# Side-chain replacements in a minibinder against a DUF3224 domain-containing protein

The target was a DUF3224 domain-containing protein from leotiomyceta.

Target sequence: MATHKTFKATASCMSWEEDRSLTNLPRLTPATVKMGLPDFKATLTTYYSMVYLPPKAEGEKAGNAQFTFSDYLEAEDFGGLSGSLITQGRGTFDASTYRVEGRFEIVPSAGTGTLGELFQSGGSGSFGSDEKDPTKVSYEFHTV

Starting binder sequence: SLSRKEKMEKESVEKMMAVVKELFEQGKSAQQVLVAIGKLGDKLKEELAKEGFDYDEFDFSEVYDLIRELDQ

The two are predicted to dock like this:
Amino acid sequence: MATHKTFKATASCMSWEEDRSLTNLPRLTPATVKMGLPDFKATLTTYYSMVYLPPKAEGEKAGNAQFTFSDYLEAEDFGGLSGSLITQGRGTFDASTYRVEGRFEIVPSAGTGTLGELFQSGGSGSFGSDEKDPTKVSYEFHTV
Amino acid sequence: SLSRKEKMEKESVEKMMAVVKELFEQGKSAQQVLVAIGKLGDKLKEELAKEGFDYDEFDFSEVYDLIRELDQ
Repeated sequence: MATHKTFKATASCMSWEEDRSLTNLPRLTPATVKMGLPDFKATLTTYYSMVYLPPKAEGEKAGNAQFTFSDYLEAEDFGGLSGSLITQGRGTFDASTYRVEGRFEIVPSAGTGTLGELFQSGGSGSFGSDEKDPTKVSYEFHTV
Repeated sequence: SLSRKEKMEKESVEKMMAVVKELFEQGKSAQQVLVAIGKLGDKLKEELAKEGFDYDEFDFSEVYDLIRELDQ
């Protein structure tokens, strides 16, 4: 396929599971997060390795994070396509604004269905939190 | 005096702020509160649309300010 395509959707967090007994900073905390992307009739399950950090300066909020992750996306209507994708990436979380942002690669040959066929050679993407509503995250997916 | 839209906006904000306070009192984390507020916002958006209001025009910044304040 010679033509790049871009797909956009907004995700809403459905659940966030991590060990809340861990309180030290810095710390490594695994998390499992599920999000819904209604425009794709999709769910996104993310396995995070969260690195929570101490405050950057005196008086600033603790708990900024850097993270890596793998996603499992399963969709019924991803631009009219269905199937699954696997992604791997990294990003940041700002504890003072609750803003998250990150980038990922779509793993080649790891998808299923017509969606997997579209991304058979891989792809890339990014996400970022809405500036006014930190419960929403905007995703972009790009073919090669 | 407040318009009908401004009254609905105030009531919506106050409803969400009450939920934020309740969840933190139960020992929930900021992430759990954000999950719950996001779900409540989706339901509220649907309900407001039935009454002719656009959720996306409302200013919920006070709700998120409260979450940051209580997340100590």

All structures and binding effects described here were predicted by computation, and none was measured.

## Ser29Trp and Arg68Ser

Binder loop residue Ser29 hydrogen-bonded to target Arg20, and Arg68 in helix 3 lay against target Tyr98. Following Ser29Trp and Arg68Ser, predicted binding was reduced, so the starting design was kept. No reliable complex emerged, although serine was probably too short to cover the tyrosine ring.

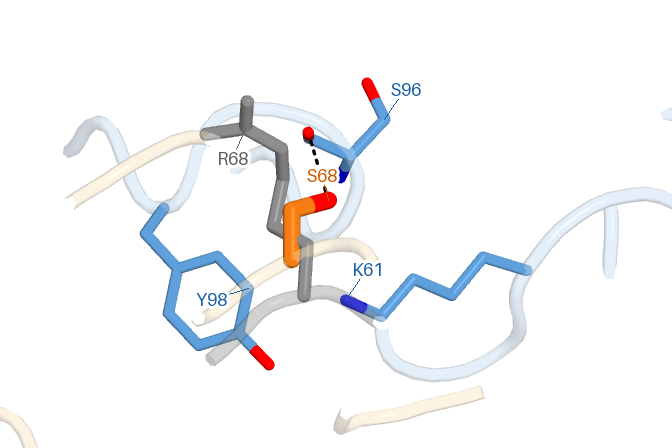
Arg68Ser near target Lys61, Ser96 and Tyr98, with the old side chain gray, the new one orange and target residues blue. Only one of the repeated predictions is pictured each time, with dashes for its possible hydrogen bonds; the description keeps to bonds found in a majority of the models.

## Ser29Glu and Gly38Glu

Binder Ser29 contacted target Arg20, while Gly38 in helix 2 grazed target Thr135 and Lys136. The Ser29Glu/Gly38Glu variant, set against the starting design, was a much weaker predicted binder. Its placement was uncertain; glutamate may have crowded a spot where glycine let the helix approach closely.

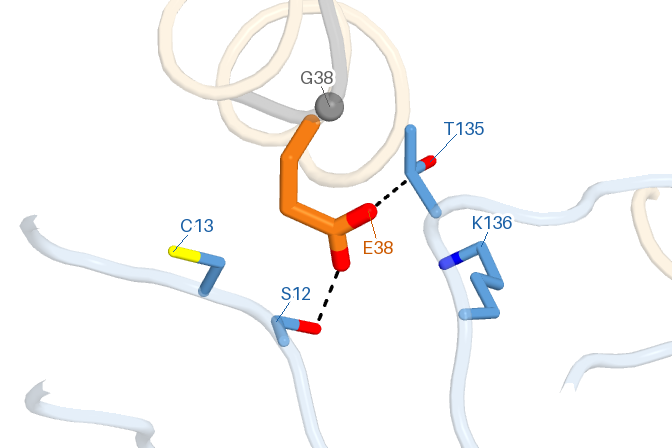
Gly38Glu near target Ser12, Cys13, Thr135 and Lys136.

## Gly38Ile and Asp42Glu

Binder Gly38 sat beside target Lys136, with which binder Asp42, one turn along, formed a salt bridge. Given Gly38Ile and Asp42Glu, the binder was expected to bind far worse. No dependable pose was found. Since glutamate preserved the charge, isoleucine's bulk seemed the likelier cause.

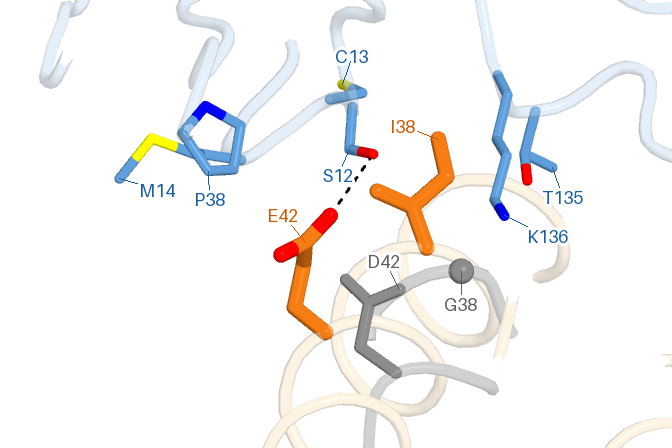
Gly38Ile and Asp42Glu near target Ser12, Met14, Thr135 and Lys136.

## Lys39Val and Arg68Leu

Binder Lys39 in helix 2 hydrogen-bonded to the backbone of target Met14, and Arg68 touched target Tyr98. Following Lys39Val and Arg68Leu, predicted binding was essentially unaltered, and neither was kept. Leucine maintained the packing, but valine made no lasting contact, and hydrogen bonds to target Arg20 and Lys61 disappeared. These losses were apparently minor or offset.

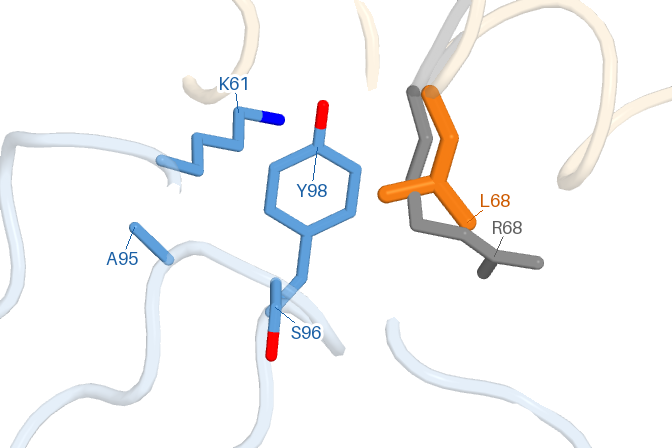
Arg68Leu near target Lys61, Ser96 and Tyr98.

## Gln32Asn and Tyr64Phe

Binder Gln32 in helix 2 rested on target Arg20; Tyr64 in helix 3 hydrogen-bonded to target Asp133 and touched Pro134. The Gln32Asn/Tyr64Phe variant was a stronger predicted binder and became the best design so far. Asn32 made only glancing contacts, and binder Ser29 lost its hydrogen bond. Phe64 packed against target Pro134 and Thr135, suggesting that the ring settled better without its hydroxyl, though neither replacement was tested alone.

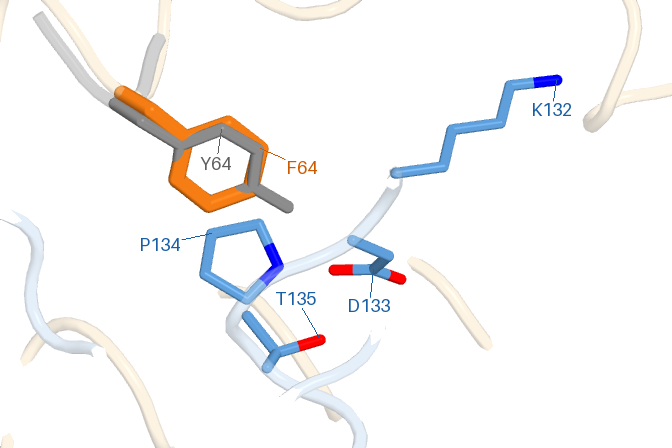
Tyr64Phe near target Asp133, Pro134 and Thr135.

## Ser29Thr and Asn32Asp

Binder Ser29 and Asn32 now only brushed target Arg20. Given Ser29Thr and Asn32Asp, the binder was expected to bind about as well as the best design so far, which was retained. Thr29 packed against the arginine and Asp32 formed a salt bridge with it, perhaps repaying little more than the cost of shedding water.

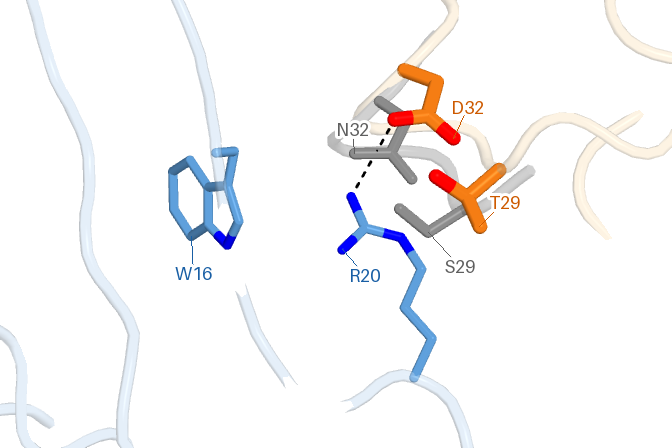
Ser29Thr and Asn32Asp near target Trp16 and Arg20.

## Gly38Trp and Asp71Gln

Binder Gly38 lay near target Thr135 and Lys136. Asp71, in the binder's terminal loop, formed a salt bridge with target Lys61 and a hydrogen bond with Tyr98. Following Gly38Trp and Asp71Gln, predicted binding was greatly reduced. The complex could not be modelled reliably; crowding by tryptophan and loss of the charge were both plausible causes.

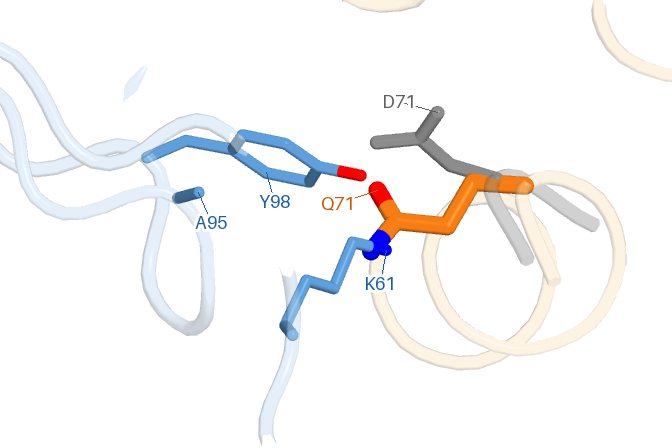
Asp71Gln, laid onto the earlier design's pose, near target Lys61, Ala95 and Tyr98.

## Leu2Met and Phe60Leu

Neither Leu2, in the binder's opening loop, nor Phe60, in helix 3, consistently touched the target. The Leu2Met/Phe60Leu variant was a roughly equivalent predicted binder and was not adopted. The new residues also lacked steady contacts, which probably explained the indifference.

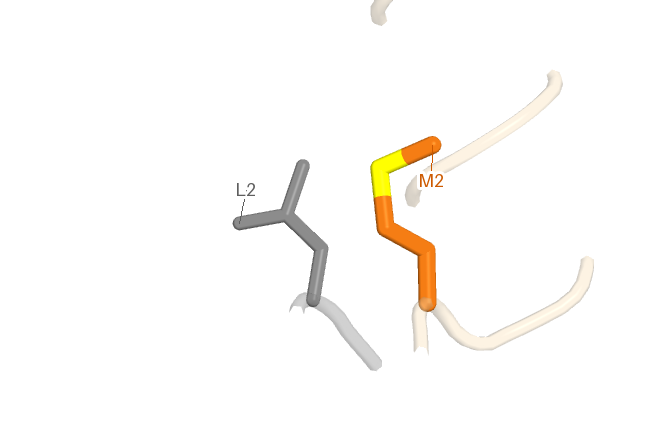
Leu2Met, with no target residue close enough to be drawn.

## Ser29Asp and Asp71Glu

Binder Ser29 grazed target Arg20, and Asp71 both bonded to and packed against target Lys61 and Tyr98. Given Ser29Asp and Asp71Glu, the binder was expected to bind worse. Asp29 gained a salt bridge to the arginine, and binder Gln31 a hydrogen bond. Glu71 kept the polar bonds but lost the packing, so its extra length may have loosened the fit.

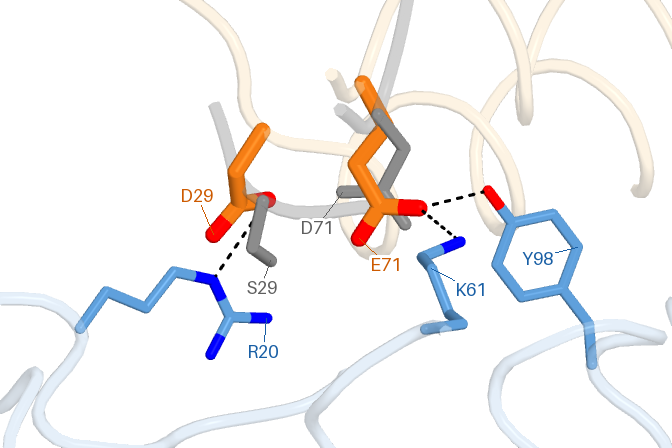
Ser29Asp and Asp71Glu near target Arg20, Lys61 and Tyr98.

## Ser29Arg and Asn32Gln

Binder Ser29 and Asn32 lightly touched target Arg20. Following Ser29Arg and Asn32Gln, predicted binding was reduced. Both new residues packed against Arg20, and Arg29 hydrogen-bonded to its backbone. However, Arg29 also approached target Arg27, and repulsion may have outweighed these gains.

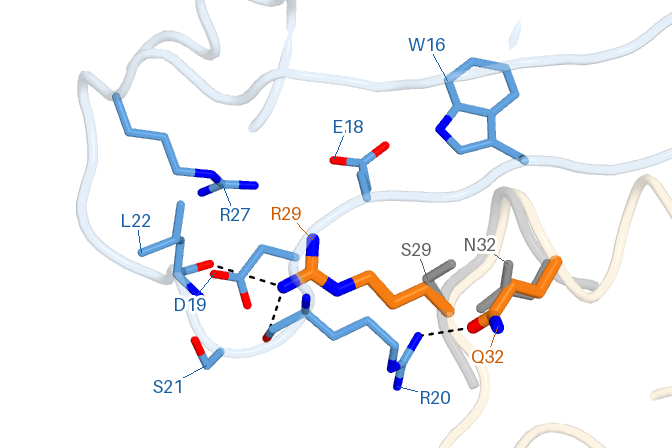
Ser29Arg and Asn32Gln near target Trp16, Arg20 and Arg27.

## Ile37Val and Asp42Gly

In binder helix 2, Ile37 skimmed target Thr135 and Asp42 paired with target Lys136. The Ile37Val/Asp42Gly variant, set against the best design so far, was a weaker predicted binder. Valine kept the light contact, so the likelier cause was glycine, which removed the salt bridge and tends to destabilize helices.

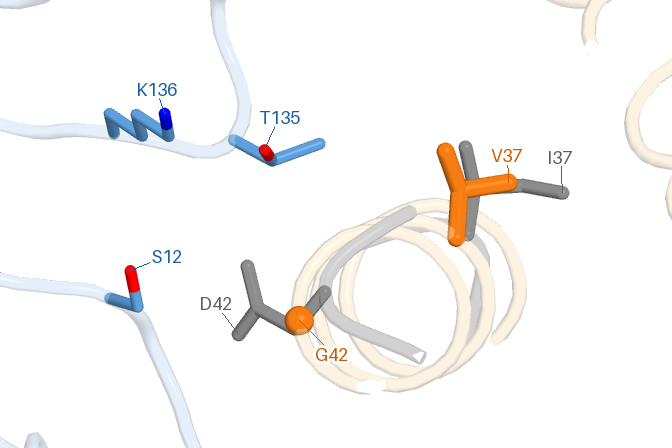
Ile37Val and Asp42Gly near target Ser12, Thr135 and Lys136.

## Lys39Asn and Phe64Glu

Binder Lys39 engaged target Met14, and Phe64 covered target Pro134 and Thr135. Given Lys39Asn and Phe64Glu, the binder was expected to bind far worse. No trustworthy pose resulted. Because Lys39 had earlier seemed dispensable, suspicion fell on exchanging the aromatic ring for a negative charge near target Asp133.

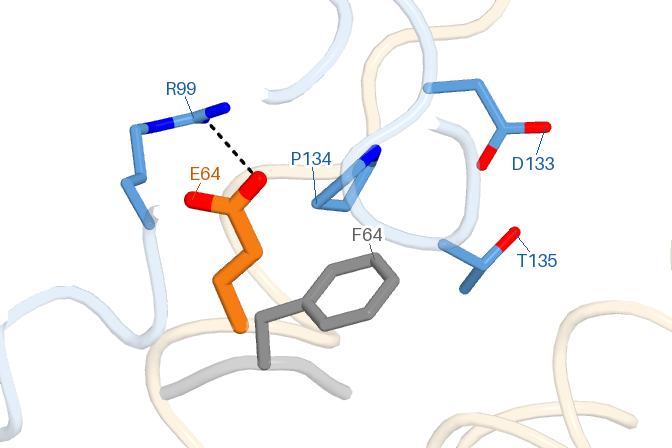
Phe64Glu near target Arg99, Asp133, Pro134 and Thr135.

## Asp42Gln and Phe64Tyr

Binder Asp42 paired with target Lys136, while Phe64 lay on target Pro134 and Thr135. Following Asp42Gln and Phe64Tyr, predicted binding was reduced. Neutral Gln42 scarcely contacted the lysine, and Tyr64 regained its hydrogen bond to target Asp133 but left Thr135. That bond apparently did not compensate for the lost salt bridge and altered packing.

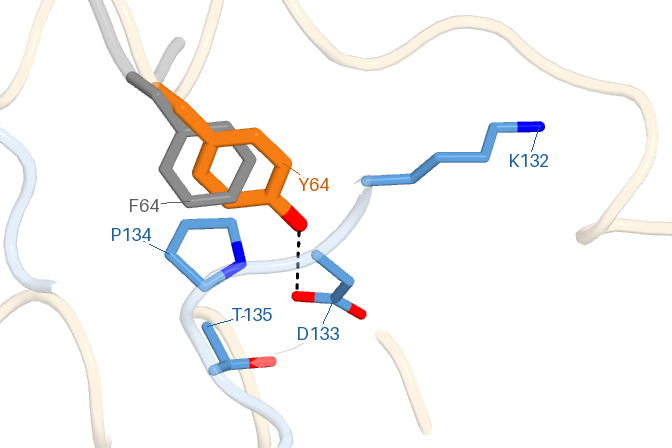
Phe64Tyr near target Asp133, Pro134 and Thr135.

## Lys10Ala and Asp71Ser

Binder Lys10 in helix 1 had no stable target contact, whereas Asp71 engaged target Lys61 and Tyr98. The Lys10Ala/Asp71Ser variant was a much weaker predicted binder. Its binding mode was unresolved, but short, neutral serine probably could not stand in for the carboxylate.

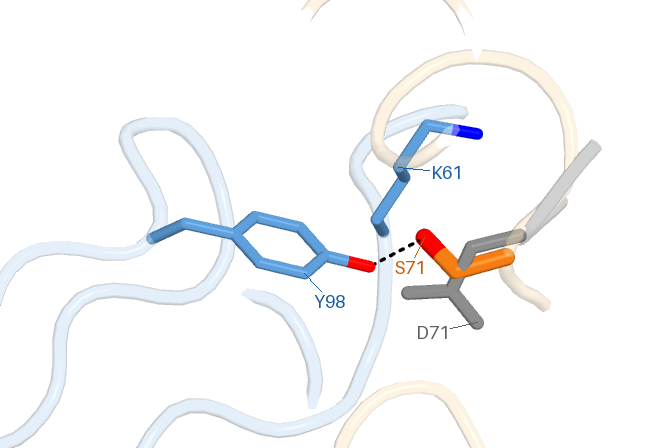
Asp71Ser near target Lys61 and Tyr98.

## Phe60Tyr and Ile67Leu

In binder helix 3, Phe60 made no persistent target contact and Ile67 leaned on target Tyr98. Given Phe60Tyr and Ile67Leu, the binder was expected to bind far better, and both were carried forward. Tyr60 packed along target Asp133, Pro134 and Thr135, while Leu67, now joined by binder Phe64, contacted Tyr98. Target Asp133 gained a salt bridge with binder Lys45, although it also neared the like-charged binder Asp42. The pair seemed to extend packing across both target patches, but their separate contributions were unknown.

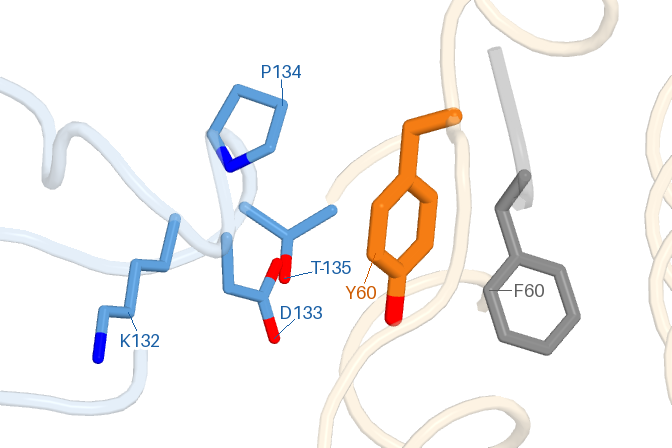
Phe60Tyr near target Lys132, Asp133, Pro134 and Thr135.

## Leu34Phe and Leu67Ile

Binder Leu34 in helix 2 and Leu67 both touched target Tyr98. Following Leu34Phe and Leu67Ile, predicted binding fell below that of the best design so far. Both replacements still met the tyrosine, and binder Glu57 reached target Lys132, so the contacts did not explain the decline.

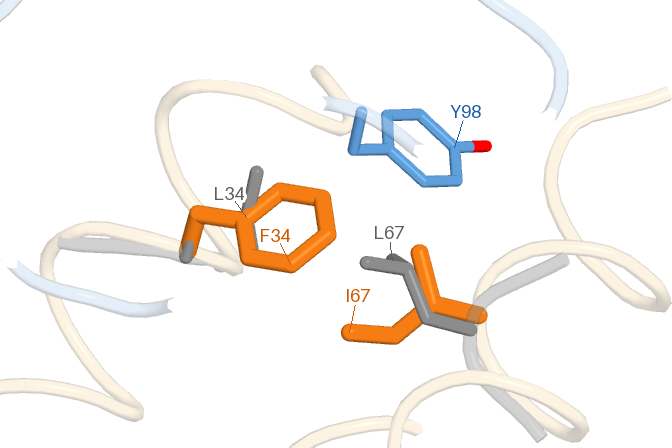
Leu34Phe and Leu67Ile near target Tyr98.

## Ser29Glu and Leu67Trp

Binder Ser29 rested against target Arg20, and Leu67 against target Tyr98. The Ser29Glu/Leu67Trp variant was a far weaker predicted binder. It could not be placed with confidence. Tryptophan may have overfilled the space beside the tyrosine, though glutamate could also have contributed.

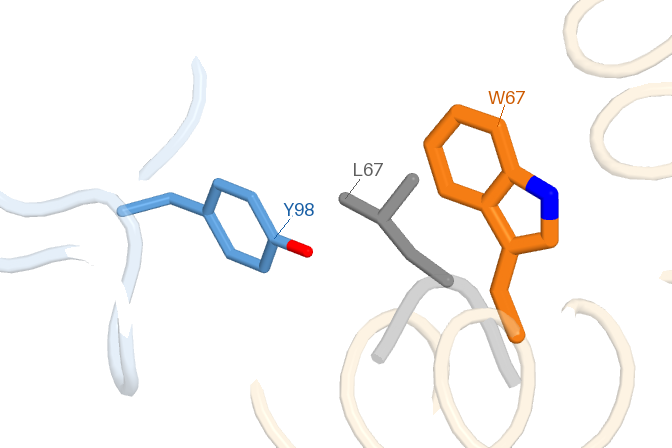
Leu67Trp, laid onto the earlier design's pose, near target Tyr98.

## Ser29Glu and Asn32Trp

Binder Ser29 touched target Arg20, and Asn32 now hydrogen-bonded to the backbone of target Trp16. Given Ser29Glu and Asn32Trp, the binder was expected to bind much worse. No convincing complex formed in the model. Exchanging a small amide for a bulky ring was a plausible cause, but every design containing Glu29 had fared badly.

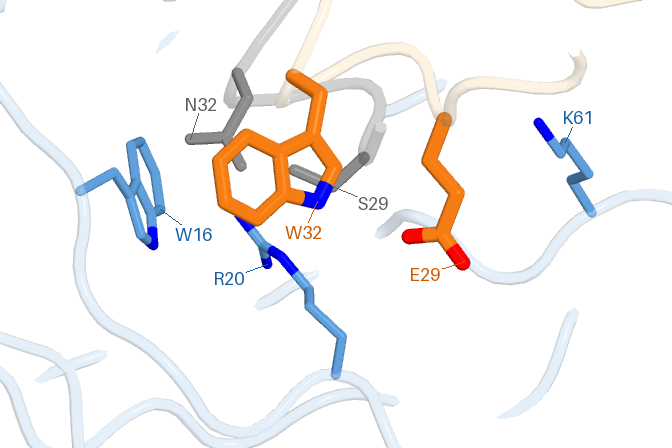
Ser29Glu and Asn32Trp with target Trp16, Arg20 and Lys61.

## Ile37Thr and Asp42Lys

Binder Ile37 packed against target Thr135, and Asp42 paired with target Lys136 near Asp133. Following Ile37Thr and Asp42Lys, predicted binding was sharply reduced. The pose was uncertain. Charge reversal probably turned attraction to Lys136 into repulsion, while threonine offered less nonpolar surface.

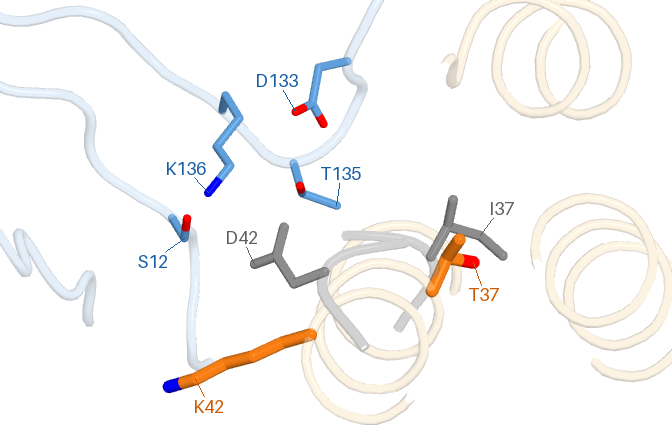
Ile37Thr and Asp42Lys near target Asp133, Thr135 and Lys136.

## Gln32Asn, Phe60Tyr, Tyr64Phe and Ile67Leu combined

The best design overall carried these four replacements and was predicted to bind far better than the start, with a confidently modelled interface.

Final binder sequence: SLSRKEKMEKESVEKMMAVVKELFEQGKSAQNVLVAIGKLGDKLKEELAKEGFDYDEFDYSEVFDLLRELDQ

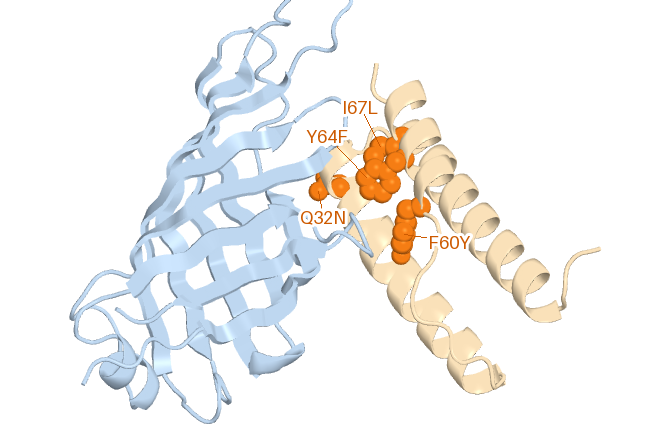
The final complex, with the target pale blue, the binder pale orange and side chains that differ from the start as orange spheres.

The predictions favored a binder that surrounded target Tyr98 with Ala30, Leu34, Phe64, Leu67 and Arg68, and covered target Pro134 and Thr135 with aromatic rings, tyrosine at binder position 60 and phenylalanine at 64. Aspartates were preferred at binder positions 42 and 71, facing target Lys136 and Lys61. Binder Gln31, Asn32, Val35 and Lys39 lined the target strand from Cys13 to Trp16, although the lysine appeared replaceable.

The predictions also favored glycine at binder position 38 and a small, neutral residue at 29; designs with added salt bridges to target Arg20 gained nothing. They disfavored bulky rings at binder positions 32, 34 and 67, charge at 29, glutamate at 64, and loss of either aspartate. Because replacements always came in pairs, each single-position preference remained an inference.